# A nanobody interface on an Eggerthellaceae nucleotidyltransferase domain protein

Target, a nucleotidyltransferase domain-containing protein from Eggerthellaceae: MQGNRFQGKGAAMTNADDIGKALAEIAPRYGIAKAFLFGSYARGEQTESSDIDLVIDLERPLGFKRSELYEALESRLGHKVDLVFGAGQLYAPVRERFDVDKVVVYAT

Starting nanobody (VHH): QVQLQESGGGLVQAGGSLRLSCAASGGTFRLKVMGWFRQAPGKEREFVAASLKSFDSTYYADSVRGRFTISRDNAKNTVYLEMNSLKPEDTAVYYCAASSLYVNPRGSPGNFDFWGQGTQVTVSS

Here is the predicted structure of the unmutated complex.
């Protein structure tokens, strides 16, 4: 109904499906094997000002291309993104929470 | 570079309240943990409270739980510490601290990459 058109305006609420579509377009260029959504977007509690929180599993290191990946995702999604490279970067109680809440939004 | 600016410190009588603020600037949108440490004269810097950006998780030292409340405004990259039922033992320099990683907030101060200059809180008897 709402047409599948996401209003086209920067204020509309982005959801997990939108994030998955963006990752399908972008992730192959950066050697991303999997991406997991967490935080407010994974819980459906996001606001207009919420950052999109992702854990990214890489097939190979990004090196200096980290900034480029942030820019690509932010430009495509219209929101700030916050990336964690590997769940091992999460302090253990946070990782336990992540494992409960995570939503897979991209996988090869 | 990330800069942290504290405000809200001062002198208050025992039983009183203060609200500390810490605003982050300078490329700050990737800060994952923000919190507060304090250092009383002759003591080591100790953990007070921390807020994680995601998960709506807050952490408190046992000595302040129930009296202090941390909150975070992610849009402004600002963390607040509401301090109630203050005691002379709470007298210290309070430091804002932040990390770009999801580190153990109760861990060593060395887990935090960015620090404010500190704000004095003095609680008189």
């Amino acid at each position: 109904m709402q047409g599948n058109r996401f209003q086209g305006k920067g204020a509309a609420m982005t959801n997990a499906d939108d994030i998955g579509k963006a990752l399908a377009e972008i992730a192959p260029r950066y050697g991303i094997a999997k991406a997991f959504l967490f935080g407010s977007y994974a819980r459906g509690e996001q606001t207009e000002s919420s950052d999109i929180d992702l854990v990214i599993d890489l097939e190979r290191p990004l090196g200096f291309k980290r900034s480029e990946l942030y820019e690509a995702l932010e430009s495509r999604l219209g929101h700030k993104v916050d990336l964690v490279f590997g769940a091992g970067q999460l302090y253990a109680p946070v990782r336990e929470r992540f494992d409960v809440d995570k939503v897979v939004v991209y996988a090869t | 570079q990330v800069q942290l600016q504290e405000s809200g410190g001062g002198l208050v009588q025992a039983g009183g309240s203060l609200r500390l603020s810490c605003a982050a600037s300078g490329g700050t949108f990737r800060l994952k943990v923000m919190g507060w440490f304090r250092q009383a004269p002759g003591k080591e810097r100790e953990f007070v409270a921390a807020s994680l950006k995601s998960f709506d998780s807050t952490y408190y030292a046992d000595s302040v739980r129930g009296r202090f409340t941390i909150s975070r405004d992610n849009a402004k990259n600002t963390v607040y510490l509401e301090m109630n039922s203050l005691k002379p033992e709470d007298t210290a320099v309070y430091y804002c601290a932040a990390s770009s990683l999801y580190v153990n907030p109760r861990g060593s101060p060395g887990n935090f990459d960015f620090w404010g200059q500190g704000t004095q809180v003095t609680v008189s008897s």

The site on the target included a nonpolar patch formed by Phe38, Val84, Leu90, Tyr91, Val94 and Phe98, with Arg97 and Asp101 nearby. It also took in the acidic Asp51, Asp53 and Asp82, and a helical stretch carrying Tyr70 and Glu74. The starting nanobody reached it with all three binding loops, CDR1, CDR2 and CDR3. Residues are numbered sequentially along each chain, not by an antibody scheme.

All structures were computed, and each change in binding reflects how a structure prediction model judged the variant's interface, not a measurement. At each step a script made one or more substitutions in the template, meaning the best nanobody so far, and the variant was compared with that template.

## Contacts across the three loops

Step 1 made R30I/N104I. Arg30 in CDR1 had rested against the target's Tyr70 and formed a salt bridge with its Glu74, while Asn104 in CDR3 lay on the target's Tyr91. The pair was predicted to impair binding and was dropped. The variant could not be placed reliably on the target. Both positions had traded a polar side chain for a branched, nonpolar one, and their effects could not be separated.

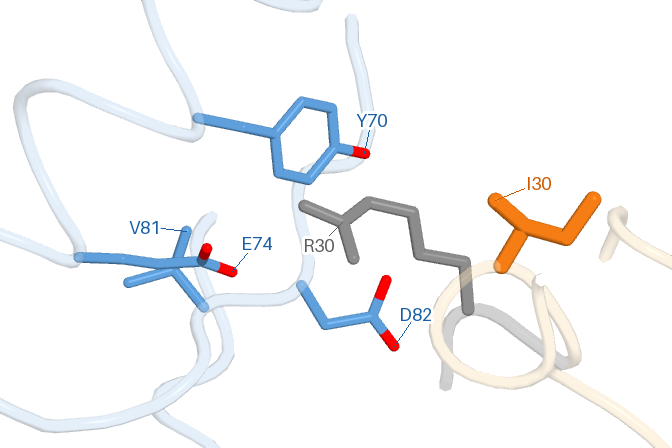
R30I overlaid on the template's pose near target Tyr70 and Glu74, with the old side chain in gray, the new one in orange and target residues in blue. Throughout, dashed lines are the polar contacts of just the one model drawn; the text counts only contacts that most of the models share.

Step 2 tried L52Y in CDR2, where the leucine only grazed the target's Val94. The variant was a poorer predicted binder and was set aside. No dependable binding arrangement emerged. So light a contact explains little, though the larger ring may have crowded the interface or disturbed the loop.

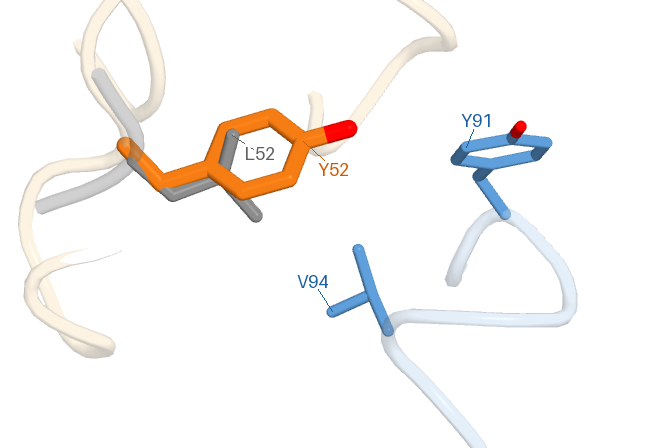
L52Y beside the target's Tyr91 and Val94.

Step 3 combined F55P/Y102K. Phe55 in CDR2 had packed against the target's Phe38, Val94, Arg97 and Phe98, with a backbone hydrogen bond to Arg97. Tyr102 in CDR3 had covered the target's Val84, Leu90 and Val94, and its backbone was hydrogen bonded to that of the target's Tyr91. Predicted binding was reduced, and the starting design remained the template. The variant's position on the target was uncertain. Taking both rings off the nonpolar patch was a likely cause, although neither substitution could be blamed individually.

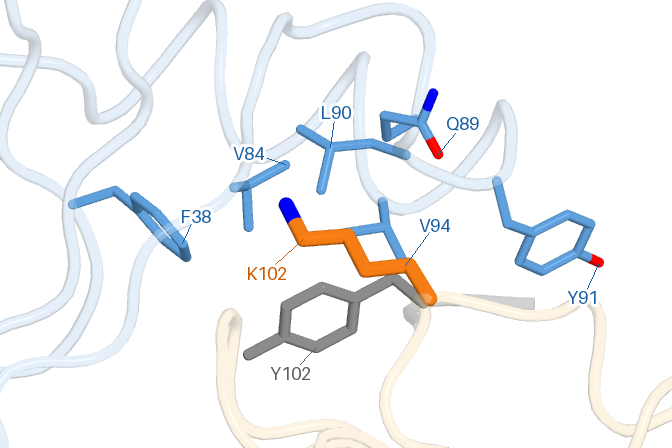
Y102K overlaid on the template's pose among target Val84, Leu90, Tyr91 and Val94.

## CDR2 and CDR3 around the nonpolar patch

Step 4 introduced S54T/D56E in CDR2. Ser54 had touched the target's Phe38 and hydrogen bonded to its Asp53, and Asp56 had only brushed the target's Arg43. This variant was a better predicted binder and became the template. Thr54 kept the serine's contacts, while Glu56 had no consistent partner. Threonine retains a hydroxyl and adds a methyl group, which may suit a spot between an acid and a ring, but the contacts did not explain the gain or show which substitution produced it.

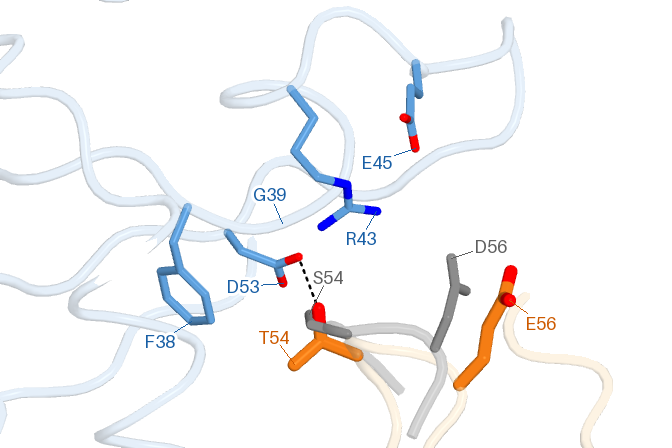
S54T/D56E with the target's Phe38, Arg43 and Asp53.

Step 5 made Y102F. In this template, Tyr102 hydrogen bonded to the target's Asp82, besides packing on its Val84, Leu90 and Val94 and pairing with the Tyr91 backbone. The substitution was predicted to impair binding severely and was discarded. The model found no convincing placement for the variant. Phenylalanine lacks only the hydroxyl, so the bond to Asp82 was probably important and a ring alone insufficient.

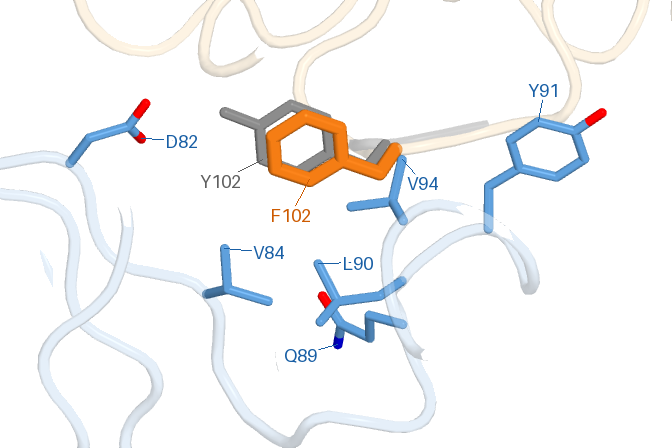
Y102F near the target's Asp82, Val84, Leu90 and Tyr91.

Step 6 tested F55Y, at a phenylalanine that now lay against the target's Phe38, Val94 and Arg97. Predicted binding was improved, and the substitution was carried forward. Tyr55 held those contacts, reached the target's Gly39 and Asp101, and hydrogen bonded to Asp101 and the Phe98 backbone. The added hydroxyl apparently found polar partners at the edge of the patch while the ring stayed packed. This seemed to outweigh the loss of packing between the nanobody's Lys53 and target Asp82, and between its Tyr102 and target Val94.

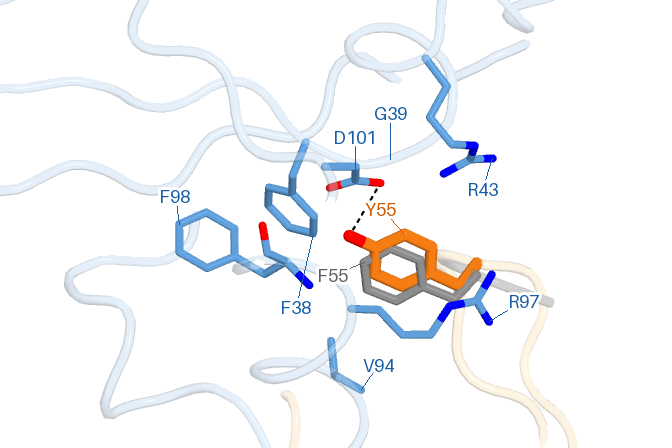
F55Y among the target's Phe38, Val94, Arg97, Phe98 and Asp101.

## The CDR1 side and the contact with target Tyr91

Step 7 paired R30N/P105G. Arg30 had its salt bridge to the target's Glu74 and lay against the target's Tyr70 and Lys80, the latter a like charge. Pro105 in CDR3 rested on the target's Tyr91. The result was a much poorer predicted binder, and neither substitution was kept. No trustworthy complex was obtained. Asparagine has less reach than arginine, and glycine removes both proline's packing surface and its rigidity, so either could have contributed.

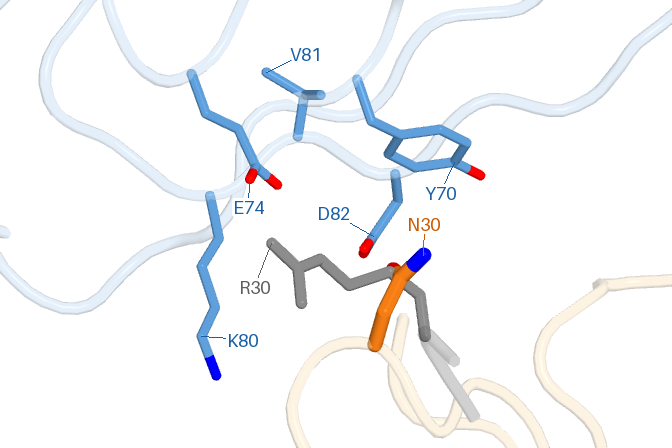
R30N near the target's Tyr70, Glu74 and Lys80.

Step 8 made N104M on its own, replacing the asparagine that lay on the target's Tyr91. Predicted binding was sharply reduced, so Asn104 stayed. The variant had no well-defined position on the target. Methionine often packs well against aromatic rings, so the result suggested that this spot depended on asparagine's compact shape or polar amide.

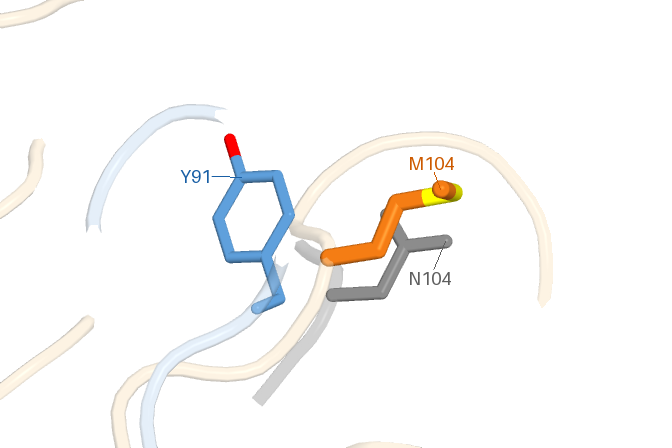
N104M beside the target's Tyr91.

Step 9 tried F29Y in CDR1, where the phenylalanine had no regular contact with the target. Predicted binding was essentially unchanged, and the template was retained. Tyr29 skimmed the target's Tyr70, Glu74, Lys80 and Val81, apparently too lightly to matter.

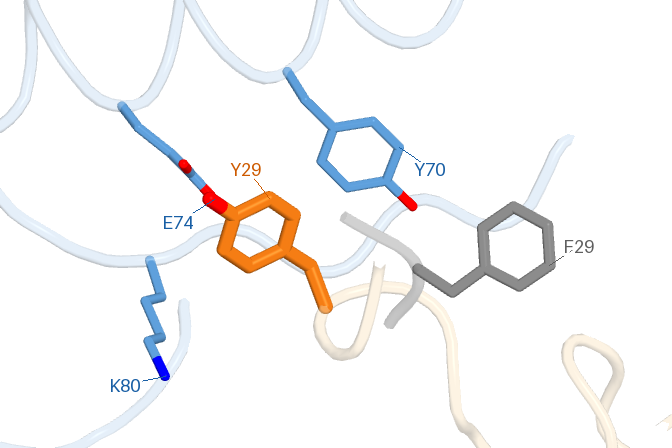
F29Y near target Tyr70, Glu74 and Lys80, with the template overlaid on the variant's pose.

## Side chains facing the target's helices

Step 10 made Y55L. Tyr55 had packed on the target's Phe38, Gly39, Val94, Arg97 and Asp101, with hydrogen bonds to Asp101 and the Phe98 backbone. Leucine was predicted to impair binding greatly and was rejected. The model could not settle on a complex. Although nonpolar, leucine has neither the flat ring nor the hydroxyl, and probably could not span the nonpolar patch and its polar edge.

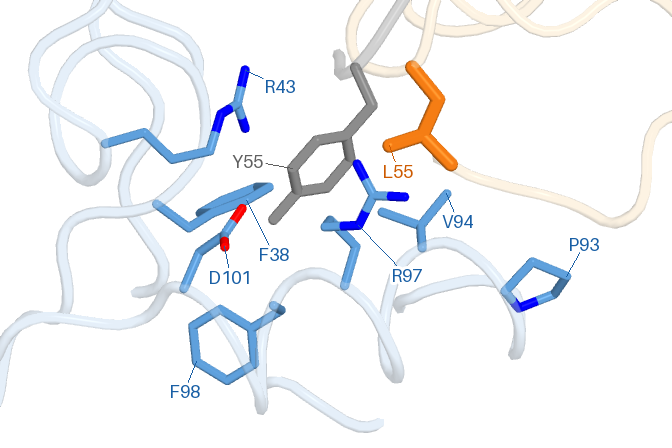
Y55L among the target's Phe38, Val94, Arg97 and Asp101.

Step 11 tested R30V, at the arginine lying against the target's Tyr70 and Lys80 and paired with its Glu74. This was a far poorer predicted binder, and the template stood. Its placement was unreliable. A short, branched, nonpolar side chain presumably could neither cover Tyr70 well nor suit the charged surroundings.

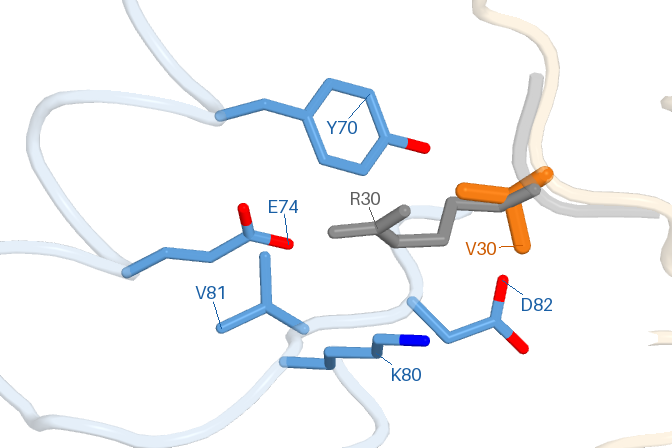
R30V overlaid on the template's pose near target Tyr70, Glu74 and Lys80.

Step 12 made R30H at the same arginine, with the same target partners. Predicted binding was reduced, and Arg30 was kept. His30 still packed on the target's Tyr70 but no longer met Glu74 or Lys80. Histidine is shorter and usually uncharged, so the missing salt bridge may have cost something in this template, while its ring preserved part of the contact.

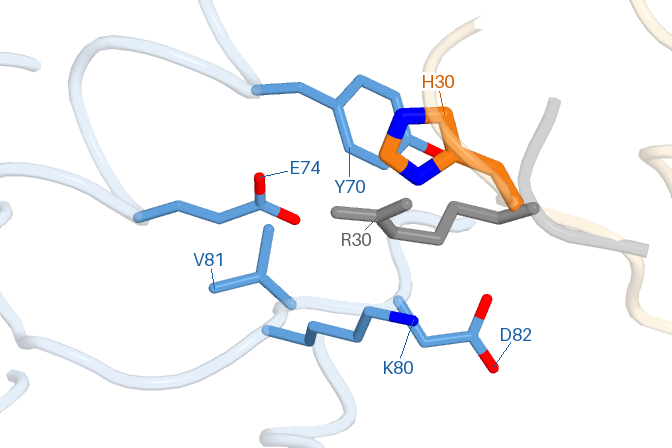
R30H with the target's Tyr70, Glu74 and Lys80.

Step 13 introduced S57L in CDR2, where the serine made only glancing contact with the target's Arg97. The substitution was predicted to improve binding and joined the template. Leu57 packed against Arg97. An arginine has a hydrocarbon stem beneath its charged tip, and leucine probably supplied a nonpolar surface for it that serine could not.

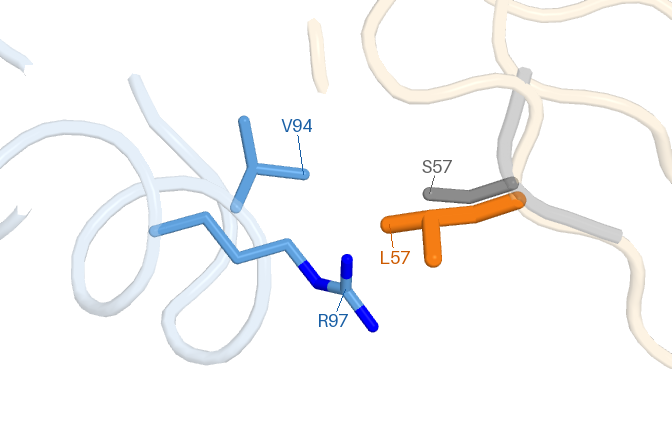
S57L near the target's Val94 and Arg97.

## The outer contacts in CDR1 and CDR3

Step 14 applied F29Y to the template containing Leu57, in which Phe29 still had no consistent target partner. The variant was neither a better nor a poorer predicted binder and was not adopted. Tyr29 merely brushed the target's Glu74. As in step 9, the position seemed too peripheral for an extra hydroxyl to help.

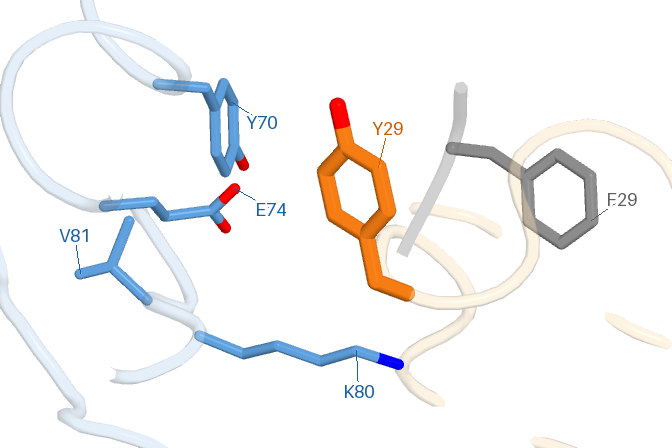
F29Y near target Tyr70, Glu74, Lys80 and Val81, with the template overlaid on the variant's pose.

Step 15 tried N104S, shortening the side chain that rested on the target's Tyr91. Serine was predicted to impair binding and was not carried forward. Ser104 still packed on Tyr91, so the contacts did not account for the decline. With both serine and methionine faring worse, asparagine's particular size and amide may have mattered, perhaps by supporting the shape of CDR3.

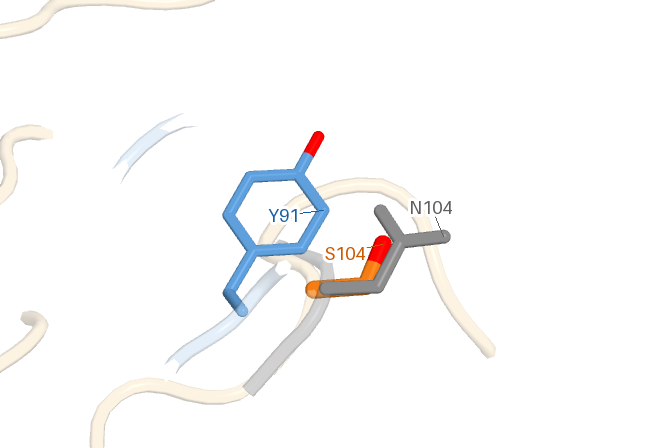
N104S beside the target's Tyr91.

## Where the loops meet the target's acidic residues

Step 16 made Y55D, replacing the tyrosine that stretched from the target's Phe38 and Val94 to its hydrogen bond partners, Asp101 and the Phe98 backbone. Predicted binding was greatly reduced, and Tyr55 remained. Asp55 formed salt bridges with the target's Arg43 and Arg97 but sat close to the like-charged Asp101. The ring's packing was gone, as was that of the nanobody's Thr54 on target Phe38. The new charge pairs evidently could not replace an aromatic side chain here.

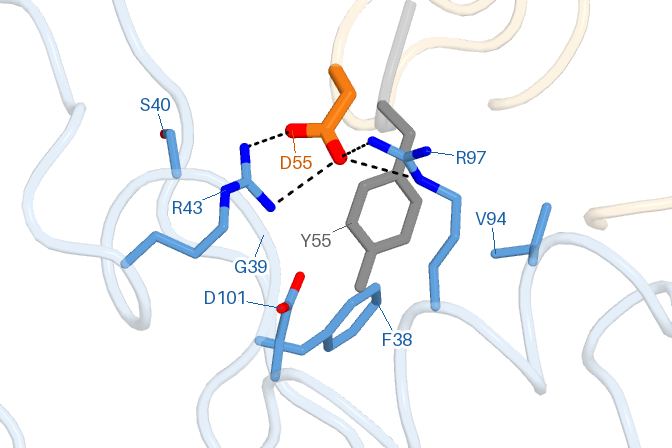
Y55D among the target's Phe38, Arg43, Arg97 and Asp101.

Step 17 applied R30H to the template containing Leu57. Here Arg30 packed on the target's Tyr70, formed the salt bridge to its Glu74 and hydrogen bonded to the backbone of its Val81. Predicted binding was about the same, and the template was left as it was. His30 both packed on Tyr70 and hydrogen bonded to it, while the nanobody's Lys53 lost its packing on target Asp51. The new bond may have offset the losses. Read alongside step 12, this suggested that the Glu74 salt bridge was dispensable in some settings.

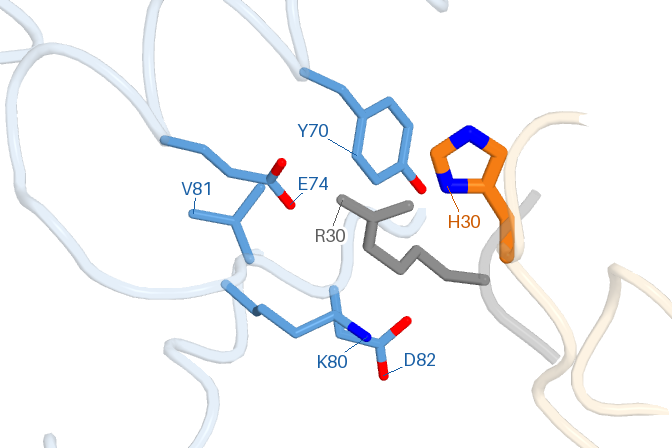
R30H with the target's Tyr70, Glu74 and Val81.

Step 18 tested Y102L. Tyr102 had hydrogen bonded to the target's Asp82, packed on its Val84 and Leu90, and paired with its Tyr91 backbone. The variant was a much poorer predicted binder and was dropped. It could not be positioned with any certainty. Like phenylalanine, leucine offers nonpolar bulk but nothing for Asp82, which again pointed to the tyrosine hydroxyl.

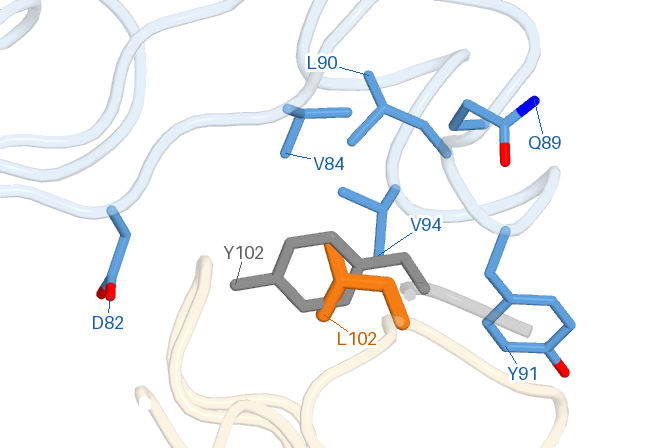
Y102L near the target's Asp82, Val84, Leu90 and Tyr91.

## The interface as a whole

The best design overall was the template from step 13, carrying S54T/F55Y/D56E/S57L, all in CDR2. It was a far better predicted binder than the starting nanobody, although confidence in its modelled interface was only moderate.

Its sequence: QVQLQESGGGLVQAGGSLRLSCAASGGTFRLKVMGWFRQAPGKEREFVAASLKTYELTYYADSVRGRFTISRDNAKNTVYLEMNSLKPEDTAVYYCAASSLYVNPRGSPGNFDFWGQGTQVTVSS

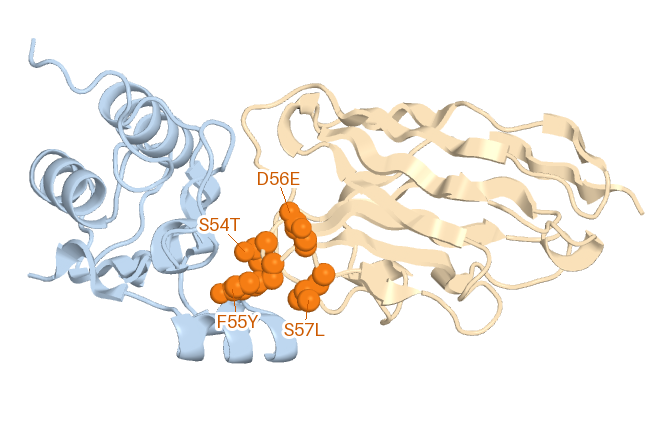
The whole final complex, with the target in pale blue, the nanobody in pale orange and the side chains that differ from the start as orange spheres.

The predictions favored tyrosines at nanobody positions 55 and 102, each laying a ring on nonpolar target surface and bonding to a nearby aspartate. Tyr55 linked the target's Phe38 and Val94 with Asp101, and Tyr102 linked the target's Val84 and Leu90 with Asp82. Leucine was preferred to serine at position 57, against the target's Arg97. Thr54 bonded to the target's Asp53, but was only ever tested together with Glu56.

Around this core, the predictions favored arginine at position 30, facing the target's Tyr70 and Glu74, with histidine matching it in one template only. Asparagine was the preferred residue at position 104, on the target's Tyr91, which the nanobody's Tyr59 and Pro105 also touched. The nanobody's Lys32 and Lys53 formed salt bridges with target Asp82 and Asp51, respectively, though neither lysine was varied. Position 29 made little difference between phenylalanine and tyrosine.

The predictions argued against leucine or aspartate at position 55, losing the hydroxyl at 102, valine at 30, methionine or serine at 104, and tyrosine at 52. Overall they favored nonpolar packing combined with well-placed hydrogen bonds, and gave little support to trading that combination for extra salt bridges or purely nonpolar side chains.